The target is a Dabb family protein from an Actinomycetes bacterium (possibly one domain of it): MIRHCVTLTFSPDATTEQLAAVEAGLATLPGAIDTIRAYSYGLDLGLAEGNASFVVVGDFASVADYQNYRDHPAHQEIVTTTIRPILVGRSAVQYEY
The binder is an 85-residue miniprotein, and the starting design reads: RKISKEEMEKAAKEAGGEVEVKVKEVQTQIPGFTAFFFKFKFKKPVDKEKFKKKLKEKLEELKVKLVGLAASPDKKTFYGWAIQN

Structure prediction before any mutation:
Amino acid sequence: MIRHCVTLTFSPDATTEQLAAVEAGLATLPGAIDTIRAYSYGLDLGLAEGNASFVVVGDFASVADYQNYRDHPAHQEIVTTTIRPILVGRSAVQYEY
Amino acid sequence: RKISKEEMEKAAKEAGGEVEVKVKEVQTQIPGFTAFFFKFKFKKPVDKEKFKKKLKEKLEELKVKLVGLAASPDKKTFYGWAIQN
């Protein structure tokens, strides 16, 4: 199993509509991309200074399945239309478990 | 007023014509918004930009904002996302 973990930091100027658009897009990916084995995401709770704004976690059977997800048209559309316009920071790791 | 899944399916089908449509209401953590997912399956390839324009117009009649529309490489499967405030 490959687990992809990404944290996103959004602009403080991001609107609730922009955040809703991000979440709505990500919520559709399990239905659009059949190589996703598990998928979760959520807003940071604000419990510590320096936290990112949002997290996405995805599980894949292989590196190839992760790469299929990364390059999938549905994923690319969400990144381009909802995430990139408000993104100010990103940190990511993929690990085997 | 919240648009029902049935109303969304009707609007999406009208925009696509001869298409198989599945609509799903999507849970969001952002208060005040309802989100929708669309999966479209056409028998023949469809021009993405023409379809996107029709879909956007139909959803705007319902005061629903089309957020994105992605096409499979063969232009026969489409994935759409929309929100309503």

Every structure and every binding effect described here is computed; none has been measured.

The site lies mostly on target helices. One stretch runs from Thr16 to Ala32, and a second includes Pro73, Ala74, Glu77 and Ile78; Leu43 sits on a nearby strand. Much of this surface is small and greasy, with many alanines, but Glu17, Glu23 and Glu77 add negative charge. The binder covers it with strands and a loop. Its Ile30 and Phe33 lie near target Thr16 and Ala20, Phe37 touches Thr28, Trp81 spans Gly25, Thr28, Glu77 and Ile78, and Lys65 pairs with Glu17.

Each mutant below is compared with the parent, the best design so far. Try to answer each question before reading on.

### Mutant 1: positions 26, 35, 48 and 71

Will p.Val26Ile+p.Ala35Arg+p.Lys48Pro+p.Ala71Asn let the binder engage the target more strongly?

No, far less strongly, by prediction, so the parent stays. In the parent, Val26 touches target Ala27 and Ala35 touches Ala24, while Lys48 and Ala71 sit at the margin. The mutant has no reliably modelled placement, so its new contacts can't be read. Arg35 probably hurts, since it puts a long, charged chain where a small one met an alanine, but the four edits can't be separated.

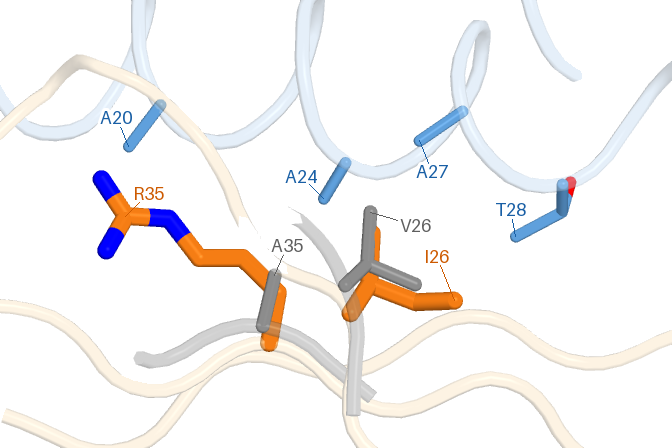
Close-up of p.Val26Ile and p.Ala35Arg, with the old side chains in gray, the new ones in orange and target residues Ala20, Ala24, Ala27 and Thr28 in blue. Dashes in these pictures mark polar contacts in a single prediction; the description keeps to bonds found in a majority of the models.

### Mutant 2: positions 33, 79 and 81

Rank p.Phe33Lys+p.Tyr79Met+p.Trp81Leu against the parent: which is predicted to bind the target more strongly?

The parent, by a wide margin, and it is kept. Its Phe33 packs against target Thr16, Glu17 and Ala20, its Tyr79 against Ala32, and its Trp81 against Gly25, Thr28, Glu77 and Ile78. All three aromatic rings go at once, and the model finds no dependable pose. Lost aromatic surface is a likely reason, though the share of each edit is unknown.

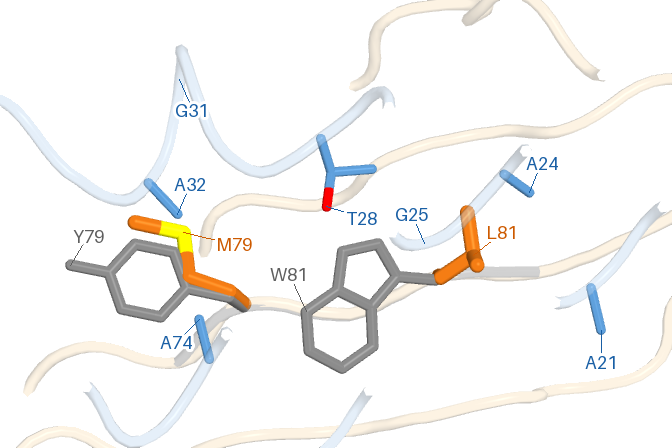
Close-up of p.Trp81Leu and p.Tyr79Met, laid onto the earlier design's pose, with target residues Ala21, Ala24, Gly25, Thr28, Gly31, Ala32 and Ala74.

### Mutant 3: position 69

Does p.Leu69Tyr favour or disfavour binding to the target?

It is predicted to disfavour it: the mutant ranks plainly worse, and the parent remains. Leu69, on the binder's third strand, uses its backbone to hydrogen-bond target Glu77. Tyrosine has a backbone too, so this contact alone doesn't explain the loss, and the mutant's own pose is too uncertain to help. The bulkier, more polar side chain may fit poorly here.

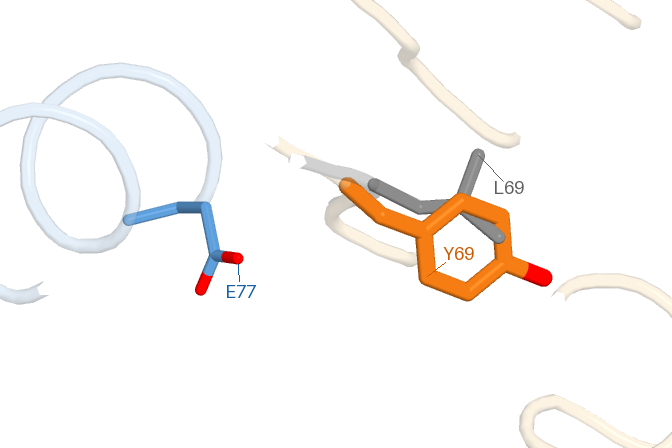
Close-up of p.Leu69Tyr, with target residue Glu77.

### Mutant 4: positions 33, 71 and 81

If p.Phe33Met+p.Ala71Val+p.Trp81Gln were made, would you call the result a stronger or weaker binder?

Far weaker, on the model's estimate; the parent holds. Phe33 and Trp81 again give up their rings over the two target helices, while Ala71 only grazes Pro73. No trustworthy pose emerges. Glutamine is smaller and more polar than tryptophan, which probably suits the surface around Thr28 and Ile78 less well, but this trio can't single it out.

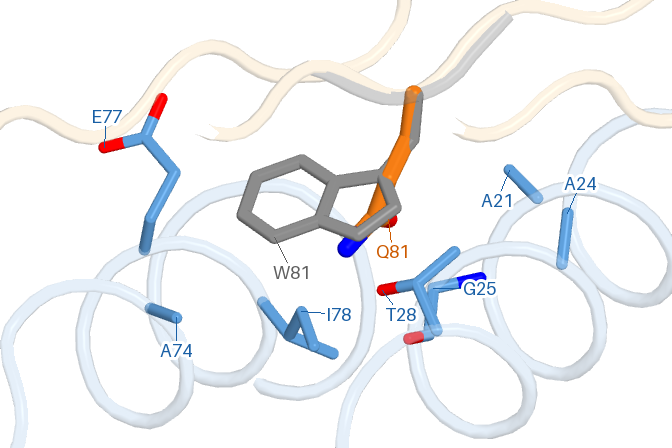
Close-up of p.Trp81Gln, laid onto the earlier design's pose, with target residues Ala21, Ala24, Gly25, Thr28, Ala74, Glu77 and Ile78.

### Mutant 5: positions 33, 69 and 83

True or false: with p.Phe33Leu+p.Leu69Gly+p.Ile83Ala, the binder is no longer predicted to bind the target as well as the parent.

True; it is expected to bind far less well, and the parent stays. Phe33 covers target Thr16, Glu17 and Ala20, and Ile83 lies lightly over Glu17, Ala20 and Ala24. Every edit shrinks a side chain, so a thinner greasy layer is the likely trouble. The mutant's contacts themselves are not reliably modelled.

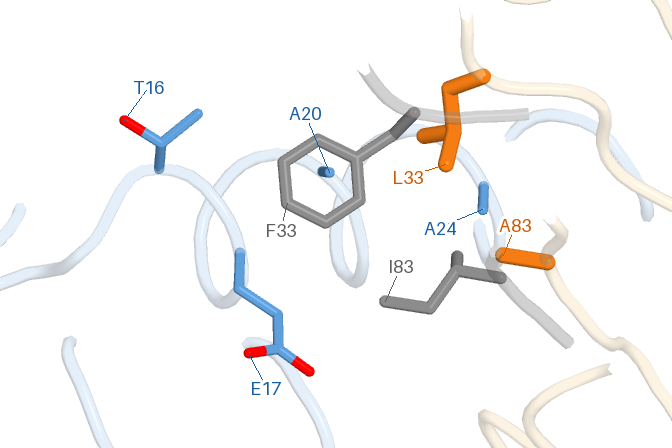
Close-up of p.Phe33Leu and p.Ile83Ala, with target residues Thr16, Glu17, Ala20 and Ala24.

### Mutant 6: position 37

Might the p.Phe37Asn mutant be expected to bind the target more poorly?

No; it is predicted to bind far better, and it becomes the new parent. Phe37, on the second strand, only packed against target Thr28. Asn37 touches both Ala27 and Thr28, and its side chain hydrogen-bonds the backbone of Ala24 and Thr28. Gln29 also gains a side-chain hydrogen bond to the backbone of Leu43. As this is a single edit, the gain belongs to it: a small polar group seems to suit a spot where target backbone is within reach.

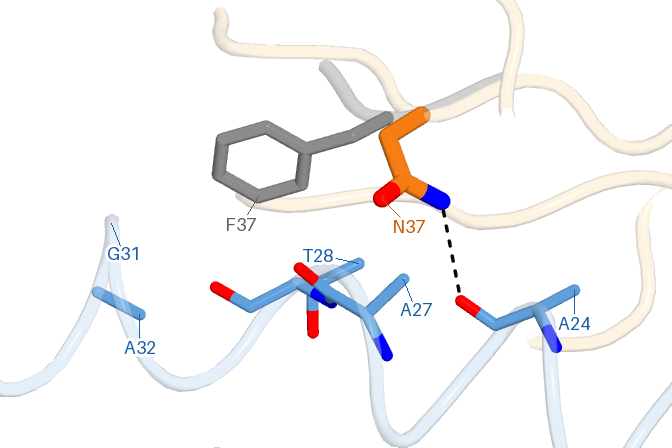
Close-up of p.Phe37Asn, with target residues Ala24, Ala27, Thr28, Gly31 and Ala32.

### Mutant 7: position 81

Will p.Trp81Arg let the binder engage the target more strongly?

No, far less strongly, according to the prediction; the Asn37 parent stays. Its Trp81 packs on Ala24, Gly25, Thr28, Glu77 and Ile78. Arginine could in principle pair with Glu77, yet no confident placement results. This lone edit suggests that charge does not make up for the lost ring.

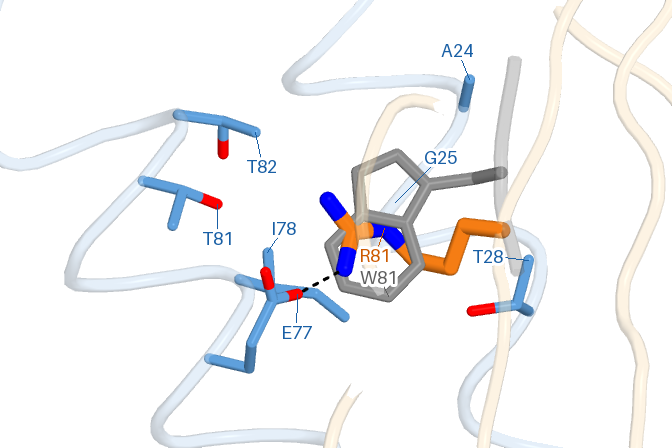
Close-up of p.Trp81Arg, with target residues Ala24, Gly25, Thr28, Glu77, Ile78, Thr81 and Thr82.

### Mutant 8: positions 30, 37 and 83

Rank p.Ile30Tyr+p.Asn37Trp+p.Ile83His against the parent: which is predicted to bind more strongly?

The parent, by far, so nothing is carried forward. Ile30 packs on target Thr16, Leu19 and Ala20, Asn37 bonds the backbone of Ala24 and Thr28, and Ile83 covers Glu17 and Ala20. The new pose is unclear. Tryptophan cannot offer asparagine's amide, which may matter, but two greasy contacts change as well.

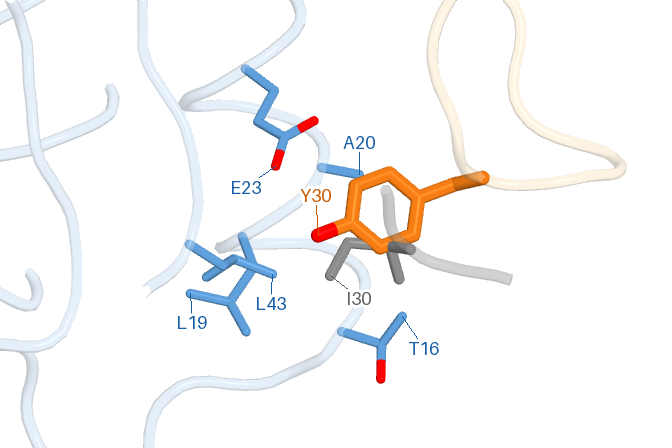
Close-up of p.Ile30Tyr, with target residues Thr16, Leu19, Ala20, Glu23 and Leu43.

### Mutant 9: positions 33, 37, 70 and 81

Do p.Phe33Met+p.Asn37Ser+p.Ala70Val+p.Trp81Tyr together favour or disfavour binding?

They are predicted to disfavour it strongly, and the parent is kept. This time the contacts are readable. Ser37 loses both backbone hydrogen bonds and only brushes Thr28; Met33 lets go of Thr16; Tyr81 gains a hydrogen bond to Thr81 but leaves Glu77; Val70 keeps its contacts. Lys48 also loses its salt bridge with Glu77. Serine's shorter side chain probably fails to replace asparagine's, though the blame is shared among four edits.

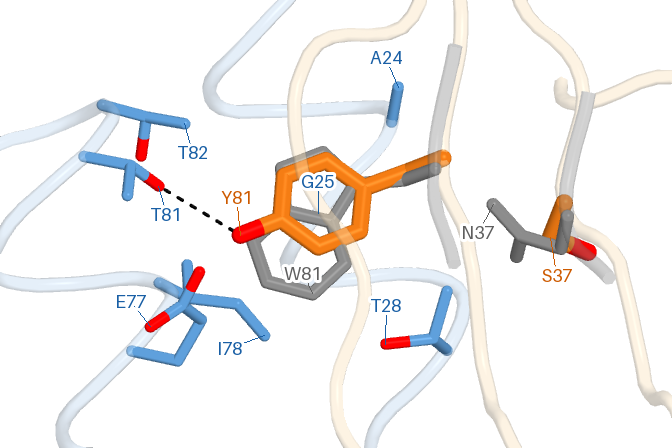
Close-up of p.Trp81Tyr and p.Asn37Ser, with target residues Ala24, Gly25, Thr28, Glu77, Ile78, Thr81 and Thr82.

### Mutant 10: positions 33, 52, 70 and 83

If p.Phe33Tyr+p.Lys52Glu+p.Ala70Leu+p.Ile83Met were made, would the result be a stronger or weaker binder?

Far weaker, by prediction; the parent stands. Tyr33 and Leu70 keep their neighbours, and Met83 even adds target Ala21. Elsewhere, Asn37 loses its bond to Thr28, Lys48 its salt bridge with Glu77, and Val67 its contact with Ala21. Glu52 also brings negative charge near Glu77, a plausible source of repulsion, but no edit can be isolated.

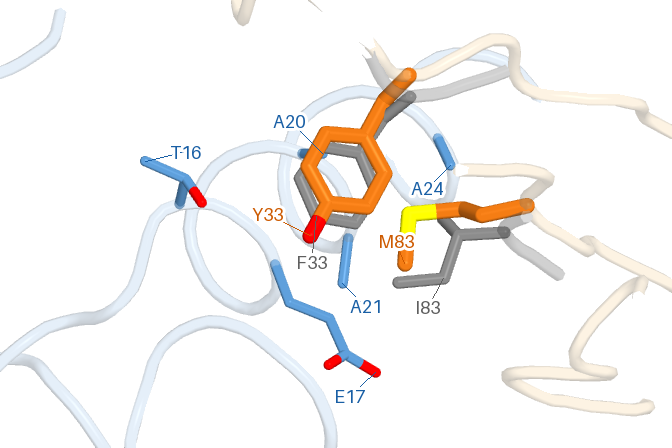
Close-up of p.Ile83Met and p.Phe33Tyr, with target residues Thr16, Glu17, Ala20, Ala21 and Ala24.

### Mutant 11: positions 30, 33, 48 and 70

True or false: with p.Ile30Ala+p.Phe33Glu+p.Lys48Ala+p.Ala70Ile, the binder is no longer predicted to bind as well as the parent.

True; it is expected to do far worse, and the parent remains. Ile30 and Phe33 supply greasy cover near target Thr16 and Ala20, and Lys48 pairs with Glu77. No firm pose replaces them. Glu33 would sit near target Glu17, where like charges repel, and Ala48 cannot form the salt bridge; either could contribute.

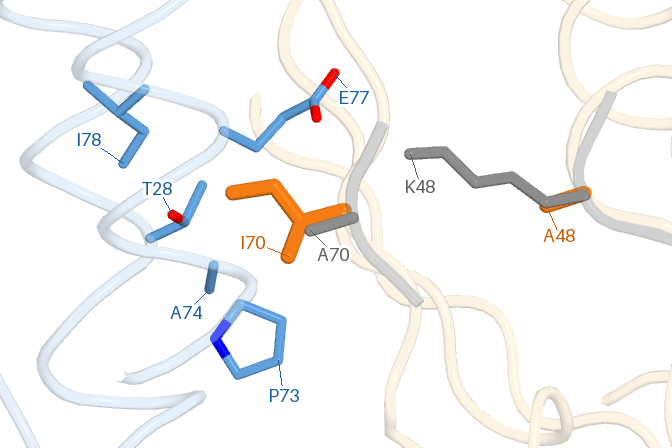
Close-up of p.Ala70Ile and p.Lys48Ala, laid onto the earlier design's pose, with target residues Thr28, Pro73, Ala74, Glu77 and Ile78.

### Mutant 12: positions 29, 33 and 68

Might the p.Gln29Ser+p.Phe33Trp+p.Gly68Asn mutant be expected to bind more poorly?

No; it is predicted to bind better, and all three edits enter the new parent. Ser29 keeps its backbone hydrogen bond to target Glu23 and adds another bond to that residue, while giving up Leu43. Trp33 still covers Thr16, Glu17 and Ala20, and gains a hydrogen bond to Thr16. Asn68 reaches Thr81, where glycine had no steady contact. Added polar contacts around a retained aromatic may explain the gain, which the three edits share.

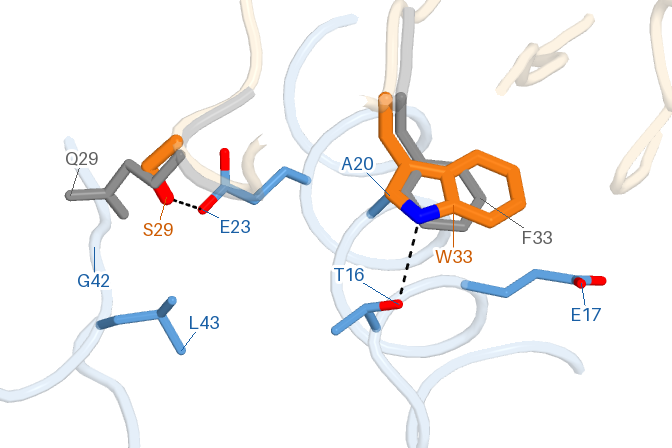
Close-up of p.Phe33Trp and p.Gln29Ser, with target residues Thr16, Glu17, Ala20, Glu23, Gly42 and Leu43.

### Mutant 13: positions 18, 29, 33 and 62

Will p.Glu18Asp+p.Ser29Gln+p.Trp33Phe+p.Leu62Lys let the binder engage the target more strongly?

No, far less strongly, by prediction; the parent keeps Ser29 and Trp33. Two edits are reversals: Gln29 regains Leu43 but loses the extra bond to Glu23, and Phe33 loses the hydrogen bond to Thr16. Positions 18 and 62 touch no target residue before or after. The contact changes look modest for so large a drop, so they don't fully explain it; a charged Lys62 in place of leucine might disturb the binder itself.

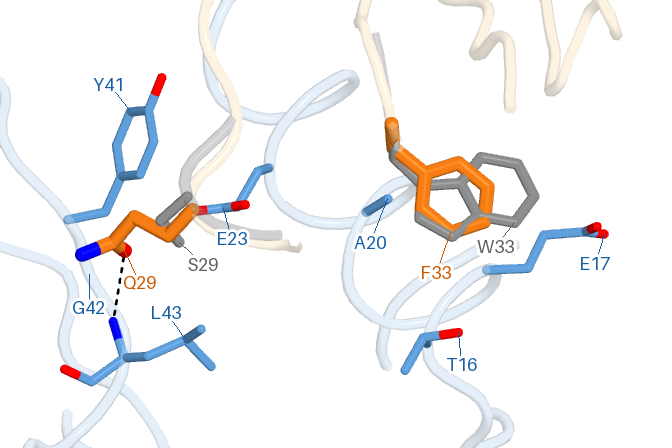
Close-up of p.Trp33Phe and p.Ser29Gln, with target residues Thr16, Glu17, Ala20, Glu23, Tyr41, Gly42 and Leu43.

### Mutant 14: positions 30, 54, 69 and 79

Rank p.Ile30Leu+p.Lys54Leu+p.Leu69Val+p.Tyr79Trp against the parent: which is predicted to bind more strongly?

The mutant, and all four edits are carried forward. Leu30 keeps target Thr16, Leu19, Ala20 and Leu43 and adds Glu23. Trp79 extends from Ala32 to His72 and Ala74, and Trp81 gains a hydrogen bond to Thr82. There is a cost: Trp33 lets go of Thr16. Position 54 has no target contact, and 69 barely changes. The larger aromatic surface at 79 is a plausible help, not a proven one.

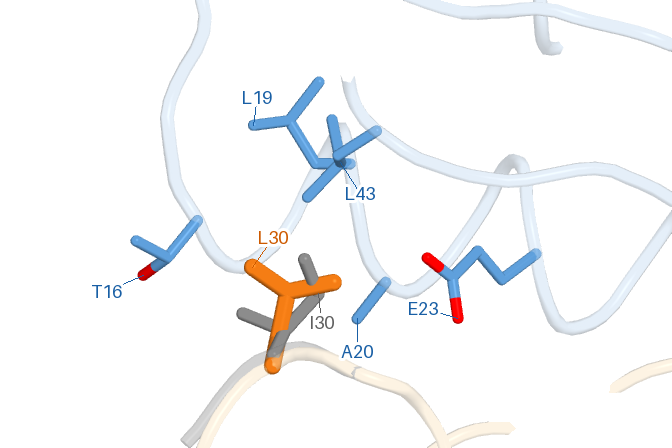
Close-up of p.Ile30Leu, with target residues Thr16, Leu19, Ala20, Glu23 and Leu43.

### Mutant 15: positions 30, 48 and 72

Do p.Leu30Lys+p.Lys48Ile+p.Ser72Asp favour or disfavour binding?

The prediction is that they strongly disfavour it, so the parent stays. Leu30 nestles among target Thr16, Leu19, Ala20, Glu23 and Leu43, and Lys48 pairs with Glu77. The mutant puts charge in the greasy spot and grease in the charged one, a likely mismatch at both, although its pose is not dependable and Asp72 changes too.

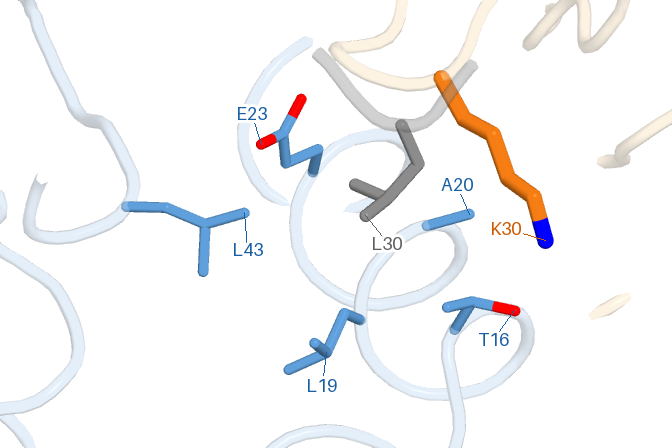
Close-up of p.Leu30Lys, laid onto the earlier design's pose, with target residues Thr16, Leu19, Ala20, Glu23 and Leu43.

### Mutant 16: positions 65, 69 and 70

If p.Lys65Leu+p.Val69Ile+p.Ala70Val were made, would you expect a stronger or weaker binder?

Far weaker, by prediction, and the parent holds. Leu65 still touches target Glu17 but cannot form lysine's salt bridge. Val70 trades Glu77 for Pro73, and Ile69 changes little. Lys48 also loses its salt bridge with Glu77, and Trp79 leaves His72 and Ala74. Trp33 recovers Thr16, evidently not enough. Lost charge pairing is a reasonable suspect.

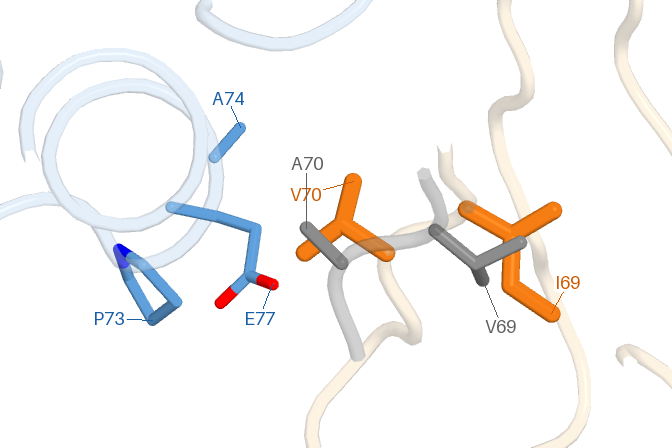
Close-up of p.Ala70Val and p.Val69Ile, with target residues Pro73, Ala74 and Glu77.

### Mutant 17: position 37

True or false: with p.Asn37Tyr, the binder is no longer predicted to bind as well as the parent.

True; it is expected to bind far less well. Tyr37 packs only on target Thr28, losing Ala27 and both backbone hydrogen bonds. Val26 also leaves Ala27, and Trp81 leaves Thr28. Tyrosine is polar at its tip but much larger than asparagine, so size probably counts here as well as polarity.

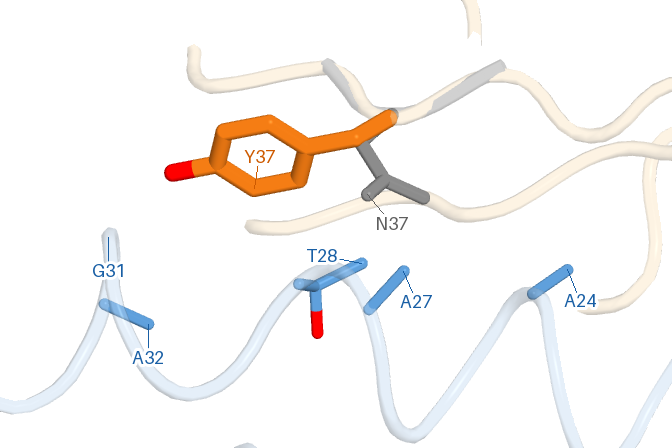
Close-up of p.Asn37Tyr, with target residues Ala24, Ala27, Thr28, Gly31 and Ala32.

### The best design and what this target wants

Mutant 14 is the overall best, predicted to bind far better than the starting design: RKISKEEMEKAAKEAGGEVEVKVKEVQTSLPGWTAFNFKFKFKKPVDKEKFKKLLKEKLEELKVKLVNVAASPDKKTFWGWAIQN

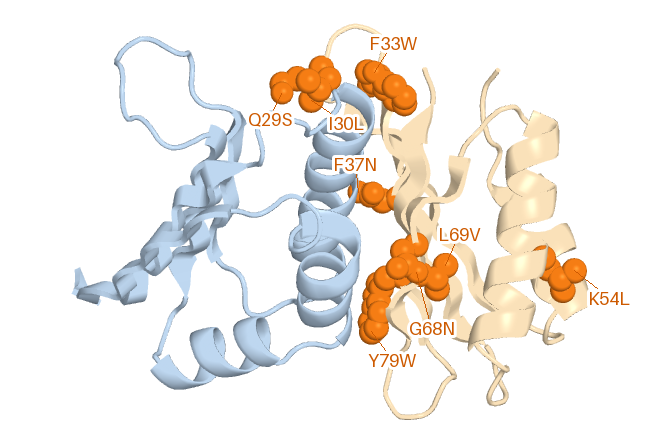
The whole final complex, with the target in pale blue, the binder in pale orange and the side chains that differ from the start as orange spheres.

The clearest lesson is at position 37. The predictions favor asparagine, whose side chain bonds the backbone of target Ala24 and Thr28; phenylalanine and tyrosine both fare far worse in single-edit comparisons, and serine and tryptophan appear only in losing combinations. Position 81 wants tryptophan: arginine alone is predicted to be very damaging, and leucine, glutamine and tyrosine never appear in a mutant that improves.

Other advice is less certain, because edits came together. Position 33 seems to want a broad aromatic, with tryptophan in the best design, and position 30 a greasy side chain such as leucine. Tryptophan at 79, serine at 29 and asparagine at 68 all arrived in improved groups. Lysines at 48 and 65 are worth keeping opposite Glu77 and Glu17, and alanine at 70 and isoleucine at 83 have no better replacement so far. At 69, tyrosine alone is predicted to hurt, while valine is tolerated within an improved group.

Avoid, then, charge in the greasy patch around target Thr16, Leu19 and Ala20, bulk at position 37, and the loss of the ring at 81.